# Replacements in a nanobody designed against a UPF0102 protein

The target was UPF0102 protein UV73_C0011G0003, from the Patescibacteria group: MKKFNRATGRLAEDMATDALLKNGFKIIQRNYANRYGEIDIIAKDGETVVFIEVKAKTGNRFGTPEEMINRKKLTKIRQMAEIYMSDKNSLCRIDVVAIILNNNKQLVSLSHYRNVY

The starting binder was a 123-residue nanobody: QVQLQESGGGLVQPGGSLRLSCAASGFALSEYTMYWVRQAPEKGLEWVSTILGIIGKIYYKDSVKGRFTVSRDNAKNTLYLQMNSLKPEDAAQYYCAKVPYYGGQYYGGLLSRGQGTQVTVSS

Predicted starting complex, target first:
Amino acid sequence: MKKFNRATGRLAEDMATDALLKNGFKIIQRNYANRYGEIDIIAKDGETVVFIEVKAKTGNRFGTPEEMINRKKLTKIRQMAEIYMSDKNSLCRIDVVAIILNNNKQLVSLSHYRNVY
Amino acid sequence: QVQLQESGGGLVQPGGSLRLSCAASGFALSEYTMYWVRQAPEKGLEWVSTILGIIGKIYYKDSVKGRFTVSRDNAKNTLYLQMNSLKPEDAAQYYCAKVPYYGGQYYGGLLSRGQGTQVTVSS
């Protein structure tokens, strides 16, 4: 999949945040980083801490969850989640929000894949 | 039933200003991502701006940044496009559009939009 430029990536992340809020999630923080990498969004779904990877591409058709999910990236997110959760006694999970935009920055689809790890 | 009605278009000279309105019914426009788009003769639909429903963040096409401003009045369920420093290139039929939302997901497809309002810029 082609990567978006930095401004387009920020648009996609804002779209994901908006969708999460619309579905009742609370945003804890965005762009959490440590020496292992970066997590796009950390949120709460009720009492569960949810680590969210935002995937975006330009296209005119839907991709599959398998095409949008990178196993190496999920392993890094799990490592970072373990560090984040080290002083917490809560359930957690990893989700992916997949966003397809057309060349005019219009939304083709936004799909939320829960519990992908 | 979702309905959108654009108004406020007209004829202005280059450098002039217009304020477009988009009255919405059948949904709360502050809960959905909305677009302003336009269509000029011999061209397809062109994206102008996006406002995200919940967080309210606004994005603009580069060529209109600094000249156009999106705002909304939730009490009137109305979206606005303030257009300043208008250029002949801005002449078009302007539409507001709602992005479809089902089952917790957004779907980009056939956008719900009104009949539009014409903006003409001539000296």
């Amino acid at each position: 999949m082609k990567k978006f430029n930095r401004a387009t990536g920020r648009l996609a992340e804002d779209m994901a945040t908006d969708a999460l809020l619309k579905n009742g999630f609370k945003i804890i923080q965005r762009n959490y980083a440590n020496r292992y990498g970066e997590i796009d969004i950390i949120a709460k779904d009720g009492e569960t801490v949810v680590f969210i990877e935002v995937k975006a591409k330009t296209g005119n058709r839907f991709g599959t969850p398998e095409e949008m999910i990178n196993r190496k990236k999920l392993t890094k997110i799990r490592q970072m989640a373990e560090i984040y959760m080290s002083d917490k006694n809560s359930l957690c999970r990893i989700d992916v929000v997949a966003i397809i935009l057309n060349n005019n920055k219009q939304l083709v689809s936004l799909s939320h894949y829960r519990n992908v790890y | 039933q979702v309905q959108l009605q654009e108004s406020g278009g007209g004829l202005v000279q280059p450098g002039g200003s217009l304020r477009l309105s988009c009255a919405a019914s059948g949904f709360a426009l502050s809960e959905y991502t909305m677009y302003w788009v336009r269509q000029a003769p011999e061209k397809g639909l062109e994206w102008v701006s996006t406002i995200l429903g919940i967080i309210g963040k606004i994005y603009y096409k580069d060529s209109v940044k600094g000249r156009f401003t999106v705002s909304r009045d939730n009490a009137k369920n109305t979206l606005y496009l303030q257009m300043n420093s208008l250029k002949p290139e801005d002449a078009a039929q302007y539409y507001c559009a709602k992005v479809p939302y089902y089952g917790g997901q957004y779907y980009g497809g056939l956008l719900s939009r009104g009949q539009g309002t014409q903006v003409t810029v001539s000296s």

The site comprised a target helix carrying L11, D14, M15, D18, L21, K22 and N23, and a loop and strand running from N104 to H112. The binder's CDR2 loop lay against the helix, while CDR1 and CDR3 touched both parts. In CDR3, Y106 and G108 formed backbone-to-backbone hydrogen bonds with target L110 and V108, respectively.

Numbering is sequential along each chain and follows no antibody scheme. Every structure, gain, loss and tie described here was computed rather than measured. Each round began from the parent sequence, meaning the best design up to that point.

## Round 1: L52Y and V99G

Computationally, the binder carrying L52Y and V99G bound less favorably than the parent sequence. Binder L52 had rested against target D14, M15 and D18, while V99 grazed target L107. Tyrosine may have crowded the helix, or glycine loosened CDR3, but the variant could not be placed reliably.

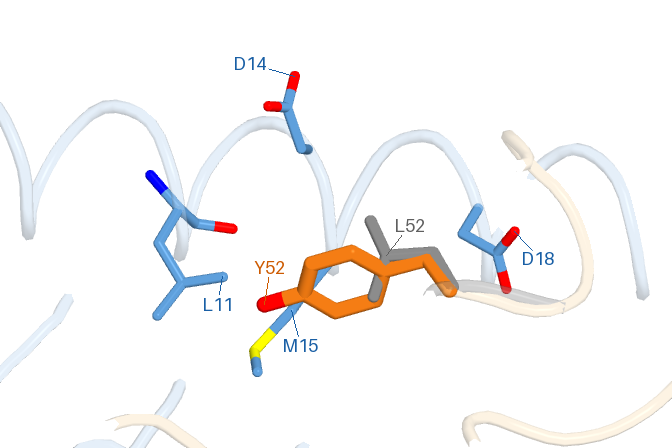
L52Y laid onto the earlier pose near target L11, D14, M15 and D18, with the old side chain gray, the new one orange and target residues blue. These views use one predicted model apiece and draw its polar contacts as dashes; the discussion ignores those that don't recur across predictions.

## Round 2: Q105H and Y106I

Together, Q105H and Y106I weakened predicted affinity. Binder Q105 had touched target S111, and Y106 had lain against target L107 and L110. Both replacements reshaped side chains facing the strand, but with no dependable binding geometry, neither could be blamed.

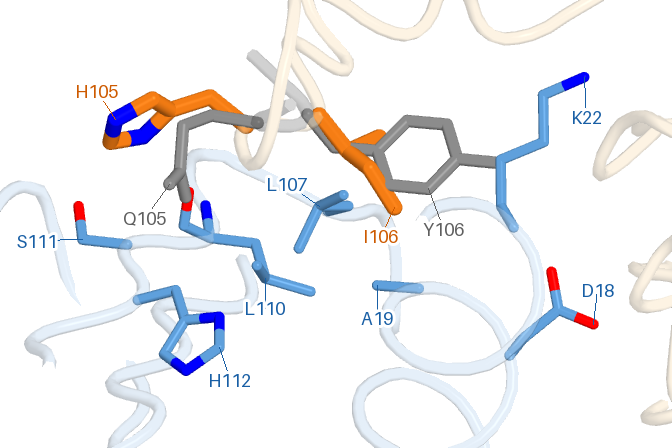
Y106I and Q105H with target residues including L107, L110, S111 and H112.

## Round 3: Y35F, L52D and G108T

With Y35F, L52D and G108T made, the binder was predicted to bind worse. Phenylalanine lacked the hydroxyl through which binder Y35 bonded to the target L107 backbone. Aspartate brought negative charge to a position facing target D14 and D18, and threonine added bulk at the strand pairing. Any of these could have hurt, and the new contacts remained uncertain.

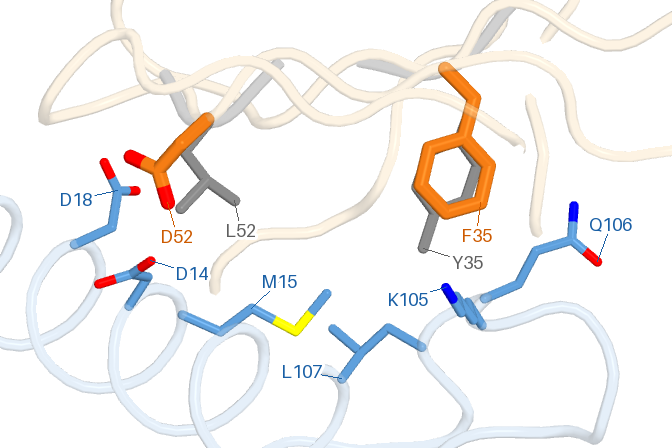
L52D and Y35F laid onto the earlier pose near target D14, D18, Q106 and L107.

## Round 4: Y32W and G108Q

Once Y32W and G108Q were introduced, binding was expected to decrease. Binder Y32 had leaned on target K22, and G108 had paired with target V108. Both replacements were larger and perhaps lacked room, although no trustworthy structure emerged to check this.

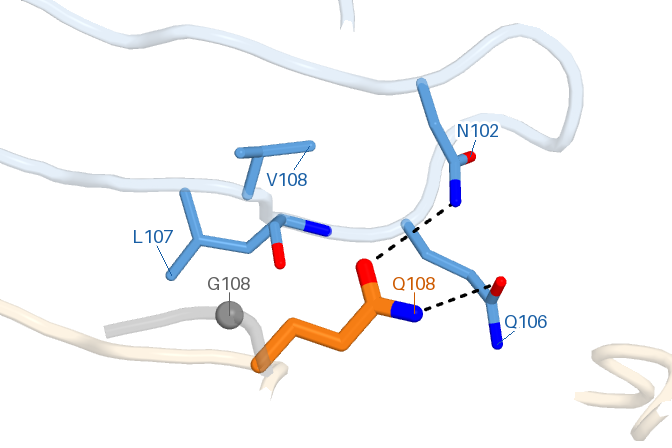
G108Q beside target Q106, L107 and V108.

## Round 5: Y59I

Per the model, Y59I probably lowered affinity. Binder Y59 had contacted target L11 and D14 and hydrogen-bonded to the latter. The variant's placement was unresolved, but this lone replacement suggested that the ring's reach, its hydroxyl or both mattered.

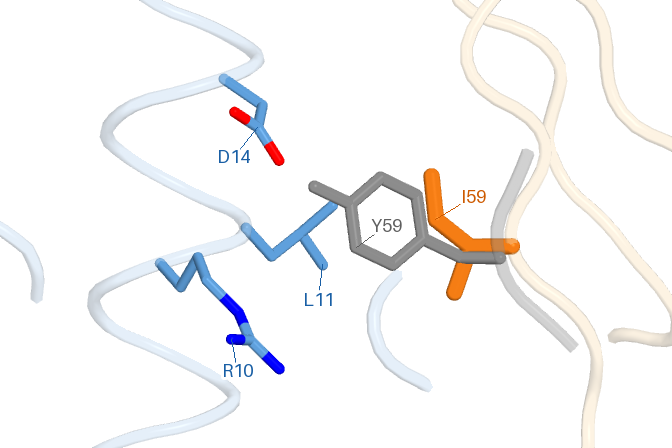
Y59I beside target R10, L11 and D14.

## Round 6: E31Y, Y59R and Q105L

The predicted effect of E31Y, Y59R and Q105L on affinity was detrimental. Binder E31 had bonded to target K22 through its backbone, which tyrosine could in principle also do, and Q105 had touched target S111. New contacts could not be assigned, though round 5 made the loss of binder Y59 a reasonable suspect.

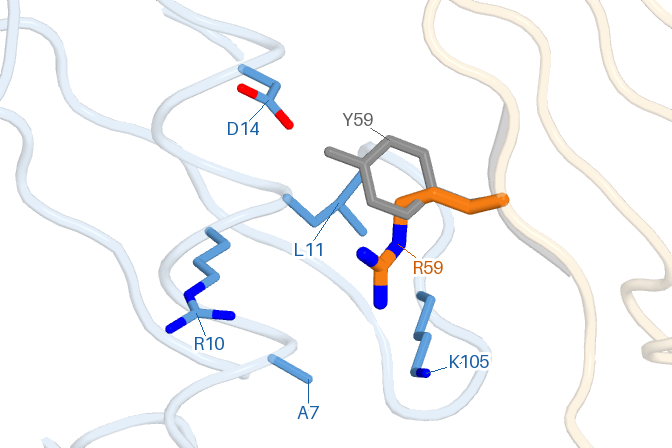
Y59R laid onto the earlier pose near target R10, L11 and D14.

## Round 7: Y101F and G108N

In the computation, the binder carrying Y101F and G108N compared unfavorably with the parent sequence. Binder Y101 had rested on target K22 and hydrogen-bonded to N23, a bond phenylalanine could not make. No clear pose emerged. Every variant replacing binder G108 had fared worse, hinting that pairing with target V108 suited glycine, but none changed it alone.

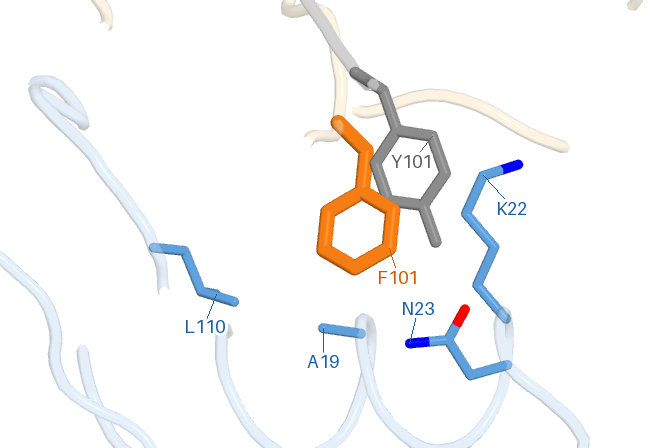
Y101F beside target A19, K22, N23 and L110.

## Round 8: L111Y

L111Y left predicted affinity about as it was. Like the leucine, binder Y111 only brushed target Q106, so the larger ring apparently found little to do. Binder Y106 gained contact with target A19, without evident benefit, and the replacement was not kept.

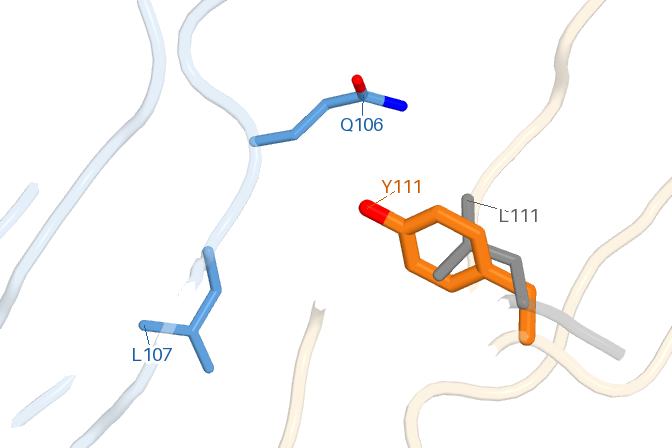
L111Y beside target Q106 and L107.

## Round 9: I54R

With I54R made, the binder was predicted to bind about equally well. Arginine kept the backbone hydrogen bond to target D18 and the packing against D18, L21 and K22, its hydrocarbon stem plausibly standing in for isoleucine. The starting design remained the parent sequence.

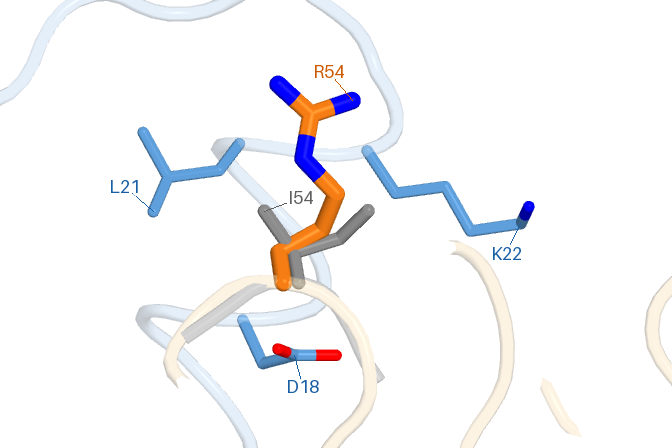
I54R beside target D18, L21 and K22.

## Round 10: Y32D and I54Y

Once Y32D and I54Y were introduced, binding was expected to increase, and both entered the parent sequence. Where binder Y32 had simply rested against target K22, D32 formed a salt bridge with it. Binder Y54 retained isoleucine's contacts with target D18, L21 and K22. The new charge pair offered a likely explanation, but neither replacement was tested alone.

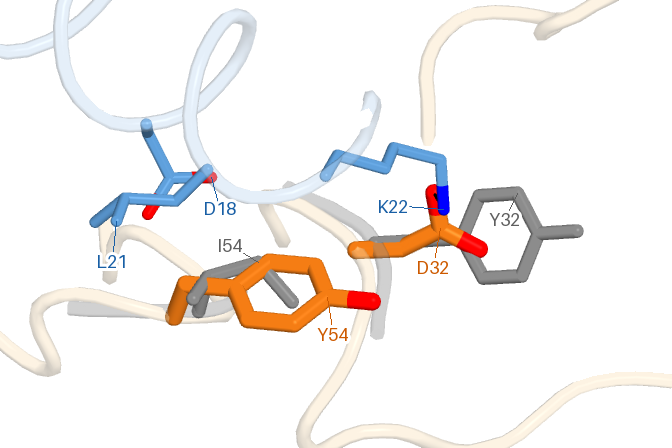
I54Y and Y32D beside target D18, L21 and K22.

## Round 11: Q105N

Per the model, Q105N probably boosted affinity, and it was carried forward. In this parent sequence, binder Q105 only skimmed target L110, S111 and H112, whereas N105 hydrogen-bonded to the H112 backbone. Shortening the side chain by one methylene apparently put the same amide group in a more useful place.

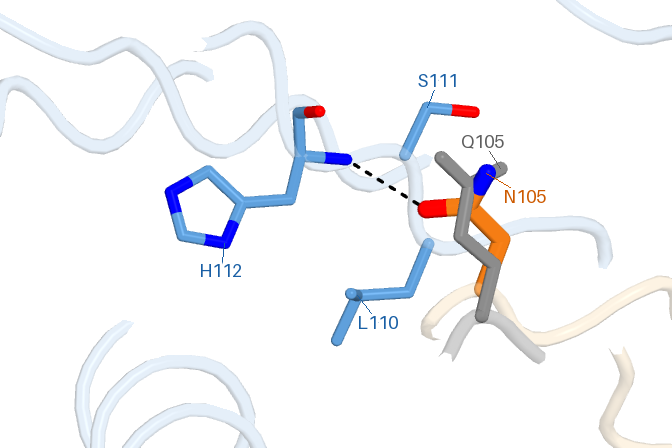
Q105N beside target L110, S111 and H112.

## Round 12: Y106V and L111Y

The computed effect of Y106V and L111Y on affinity was beneficial, and both were kept. Binder V106 preserved the backbone pairing with target L110 and the packing against L107 and L110, and added S109. Binder Y111 hydrogen-bonded to the target L107 backbone, where leucine had only grazed Q106. In the binder's framework, L45 gained a backbone bond to target N104, while W47 lost its packing against target Q106.

L111Y alone had been neutral, so any benefit from it presumably depended on the surrounding sequence. Valine suits extended strands, but so does isoleucine, which fared worse alongside Q105H, so that preference could not be the whole explanation.

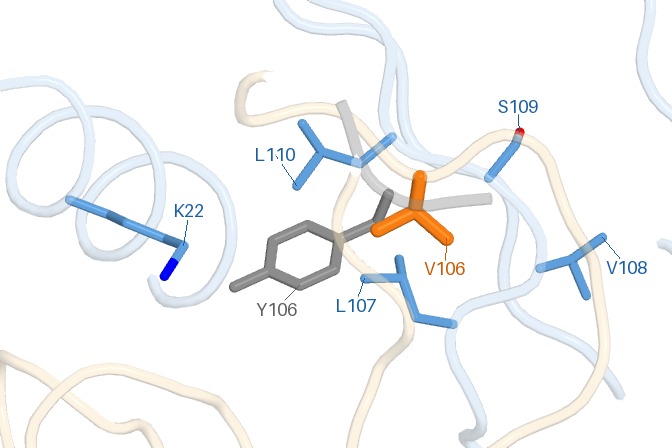
Y106V with target K22 and L107 through L110.

## Round 13: K57T and I58T

Computationally, the binder carrying K57T and I58T bound less favorably than the parent sequence. Binder K57 had formed a salt bridge with target D14 while sitting near the like charge of R10. T57 gave up both, scarcely reaching D14, and binder L45 lost its bond to target N104. Binder position 58 made no lasting target contact before or after, so any effect there was probably indirect.

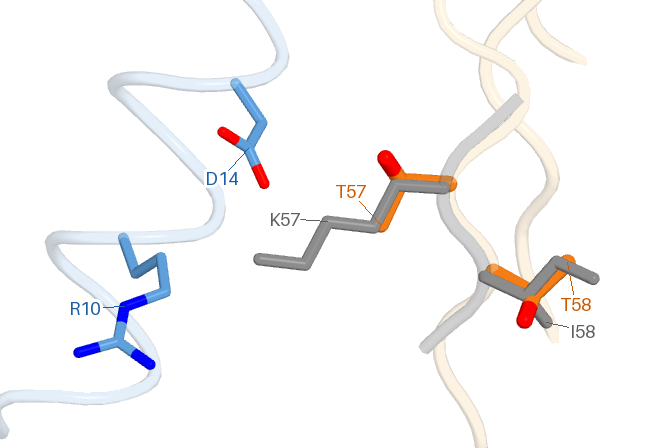
K57T and I58T with target R10 and D14.

## Round 14: K57T, V99P and L110S

Together, K57T, V99P and L110S improved predicted affinity and joined the parent sequence. Binder T57 again shed both the attraction to target D14 and the repulsion from R10. Binder P99 settled against target L107, which valine had only grazed, while binder position 110 still had no stable contact. Elsewhere, binder G104 gained a backbone bond to target N23, and V106 lost its packing against target L110.

Proline may have steadied CDR3, though its contribution was not isolated. K57T appeared in both a loss and a gain, leaving its own effect unknown.

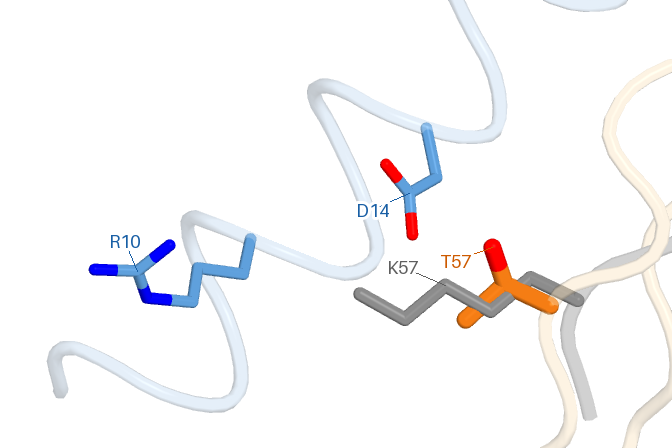
K57T with target R10 and D14.

## Round 15: Y35I and Y111N

With Y35I and Y111N made, the binder was predicted to bind far worse. Both tyrosines had lain against target Q106 and hydrogen-bonded to the L107 backbone, and binder Y35 also bonded to the target K105 backbone. The shorter replacements probably could not span those distances, although the variant yielded no reliable arrangement.

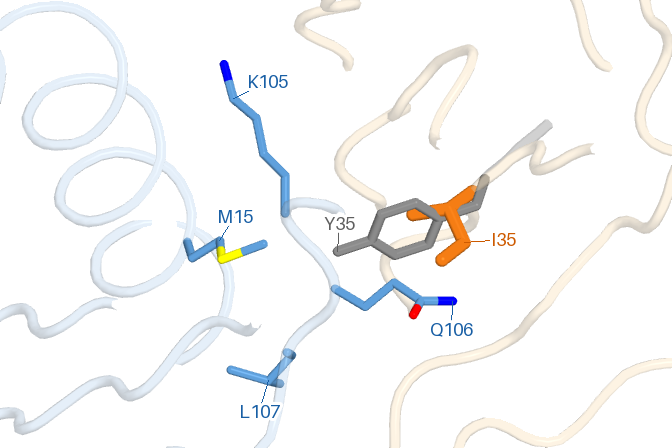
Y35I with target M15, K105, Q106 and L107.

## Round 16: Y54R and N105S

Once Y54R and N105S were introduced, binding was expected to stay about level, and neither was kept. Binder R54 retained the contacts with target D18 and L21 but lost K22. Binder S105 bonded to the backbone of target L110 instead of H112, suggesting that another short polar side chain could serve here.

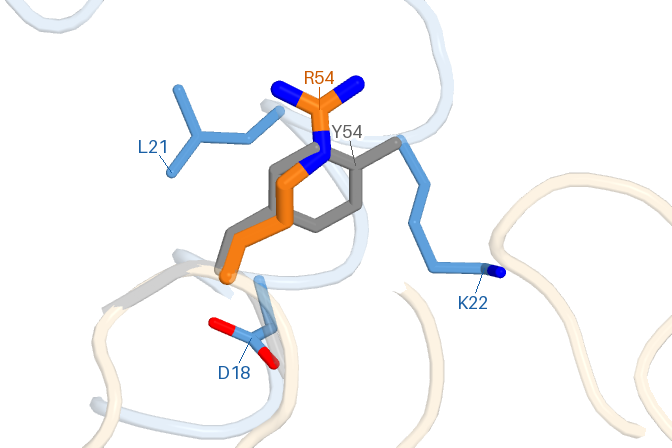
Y54R with target D18, L21 and K22.

## Round 17: Y35D and G53H

Per the model, Y35D and G53H probably lowered affinity by a wide margin. Binder D35 lost tyrosine's bonds to the target K105 and L107 backbones and hardly met Q106. Binder H53 lost glycine's backbone bond to target D18. Bonds from binder W47, G104 and N105 to target N104, N23 and H112 also disappeared, although binder I55 gained contact with target T17. Such scattered changes suggested a shift across the interface.

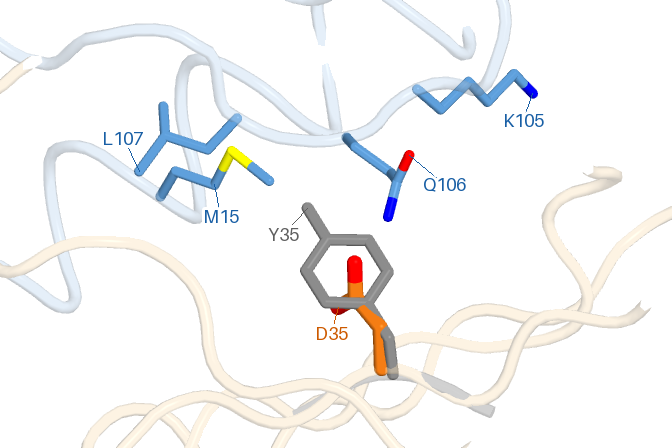
Y35D with target M15, K105, Q106 and L107.

## Round 18: G53N and Y54T

The predicted effect of G53N and Y54T on affinity was strongly detrimental. Binder N53 lost the backbone bond to target D18, while T54 kept its own and added a side-chain bond. Binder I55 gained packing against target T17 and D18, but binder D32 and Y101 lost their hold on target K22, as did binder G104 on target N23. As in round 17, a side chain at position 53 may have distorted CDR2, though neither round isolated it.

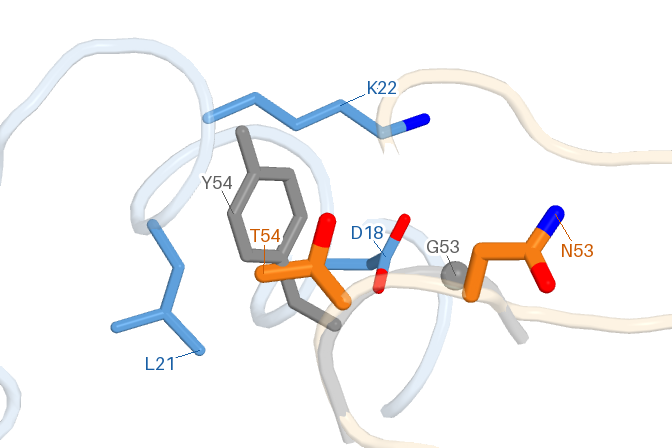
Y54T and G53N with target D18, L21 and K22.

## The final design

The best design came from round 14 and carried Y32D, I54Y, K57T, V99P, Q105N, Y106V, L110S and L111Y. It was predicted to bind far better than the starting design, with a confidently modelled interface.

Its sequence was: QVQLQESGGGLVQPGGSLRLSCAASGFALSEDTMYWVRQAPEKGLEWVSTILGYIGTIYYKDSVKGRFTVSRDNAKNTLYLQMNSLKPEDAAQYYCAKPPYYGGNVYGGSYSRGQGTQVTVSS

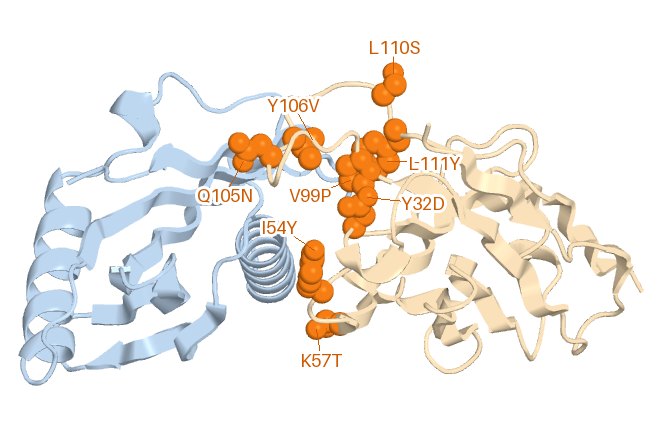
The final complex, with the target pale blue, the binder pale orange and side chains that differ from the start as orange spheres.

## What this target wanted from a binder

Along the target helix, the predictions favored binder aspartate at 32 opposite target K22, leucine at 52 against target M15, and tyrosine at 59 reaching target L11 and D14. The backbone of binder residues 53 to 55 held target D18, with glycine preferred at 53. Position 54 appeared to tolerate isoleucine, arginine or tyrosine.

Along the target loop and strand, they favored binder side chains that could hydrogen-bond to backbone: tyrosines at 35 and 111, and a short polar residue at 105, where asparagine gave the only gain traced to a single replacement. Binder P99 and V106 supplied compact packing against target L107, while V106 and G108 paired with the strand.

The predictions argued against replacing binder Y35 or Y59, adding side chains at G53 or G108, or putting an acid or a large ring at 52. Apart from Y59, these cautions rested on combined replacements, so each individual position's role remained an inference.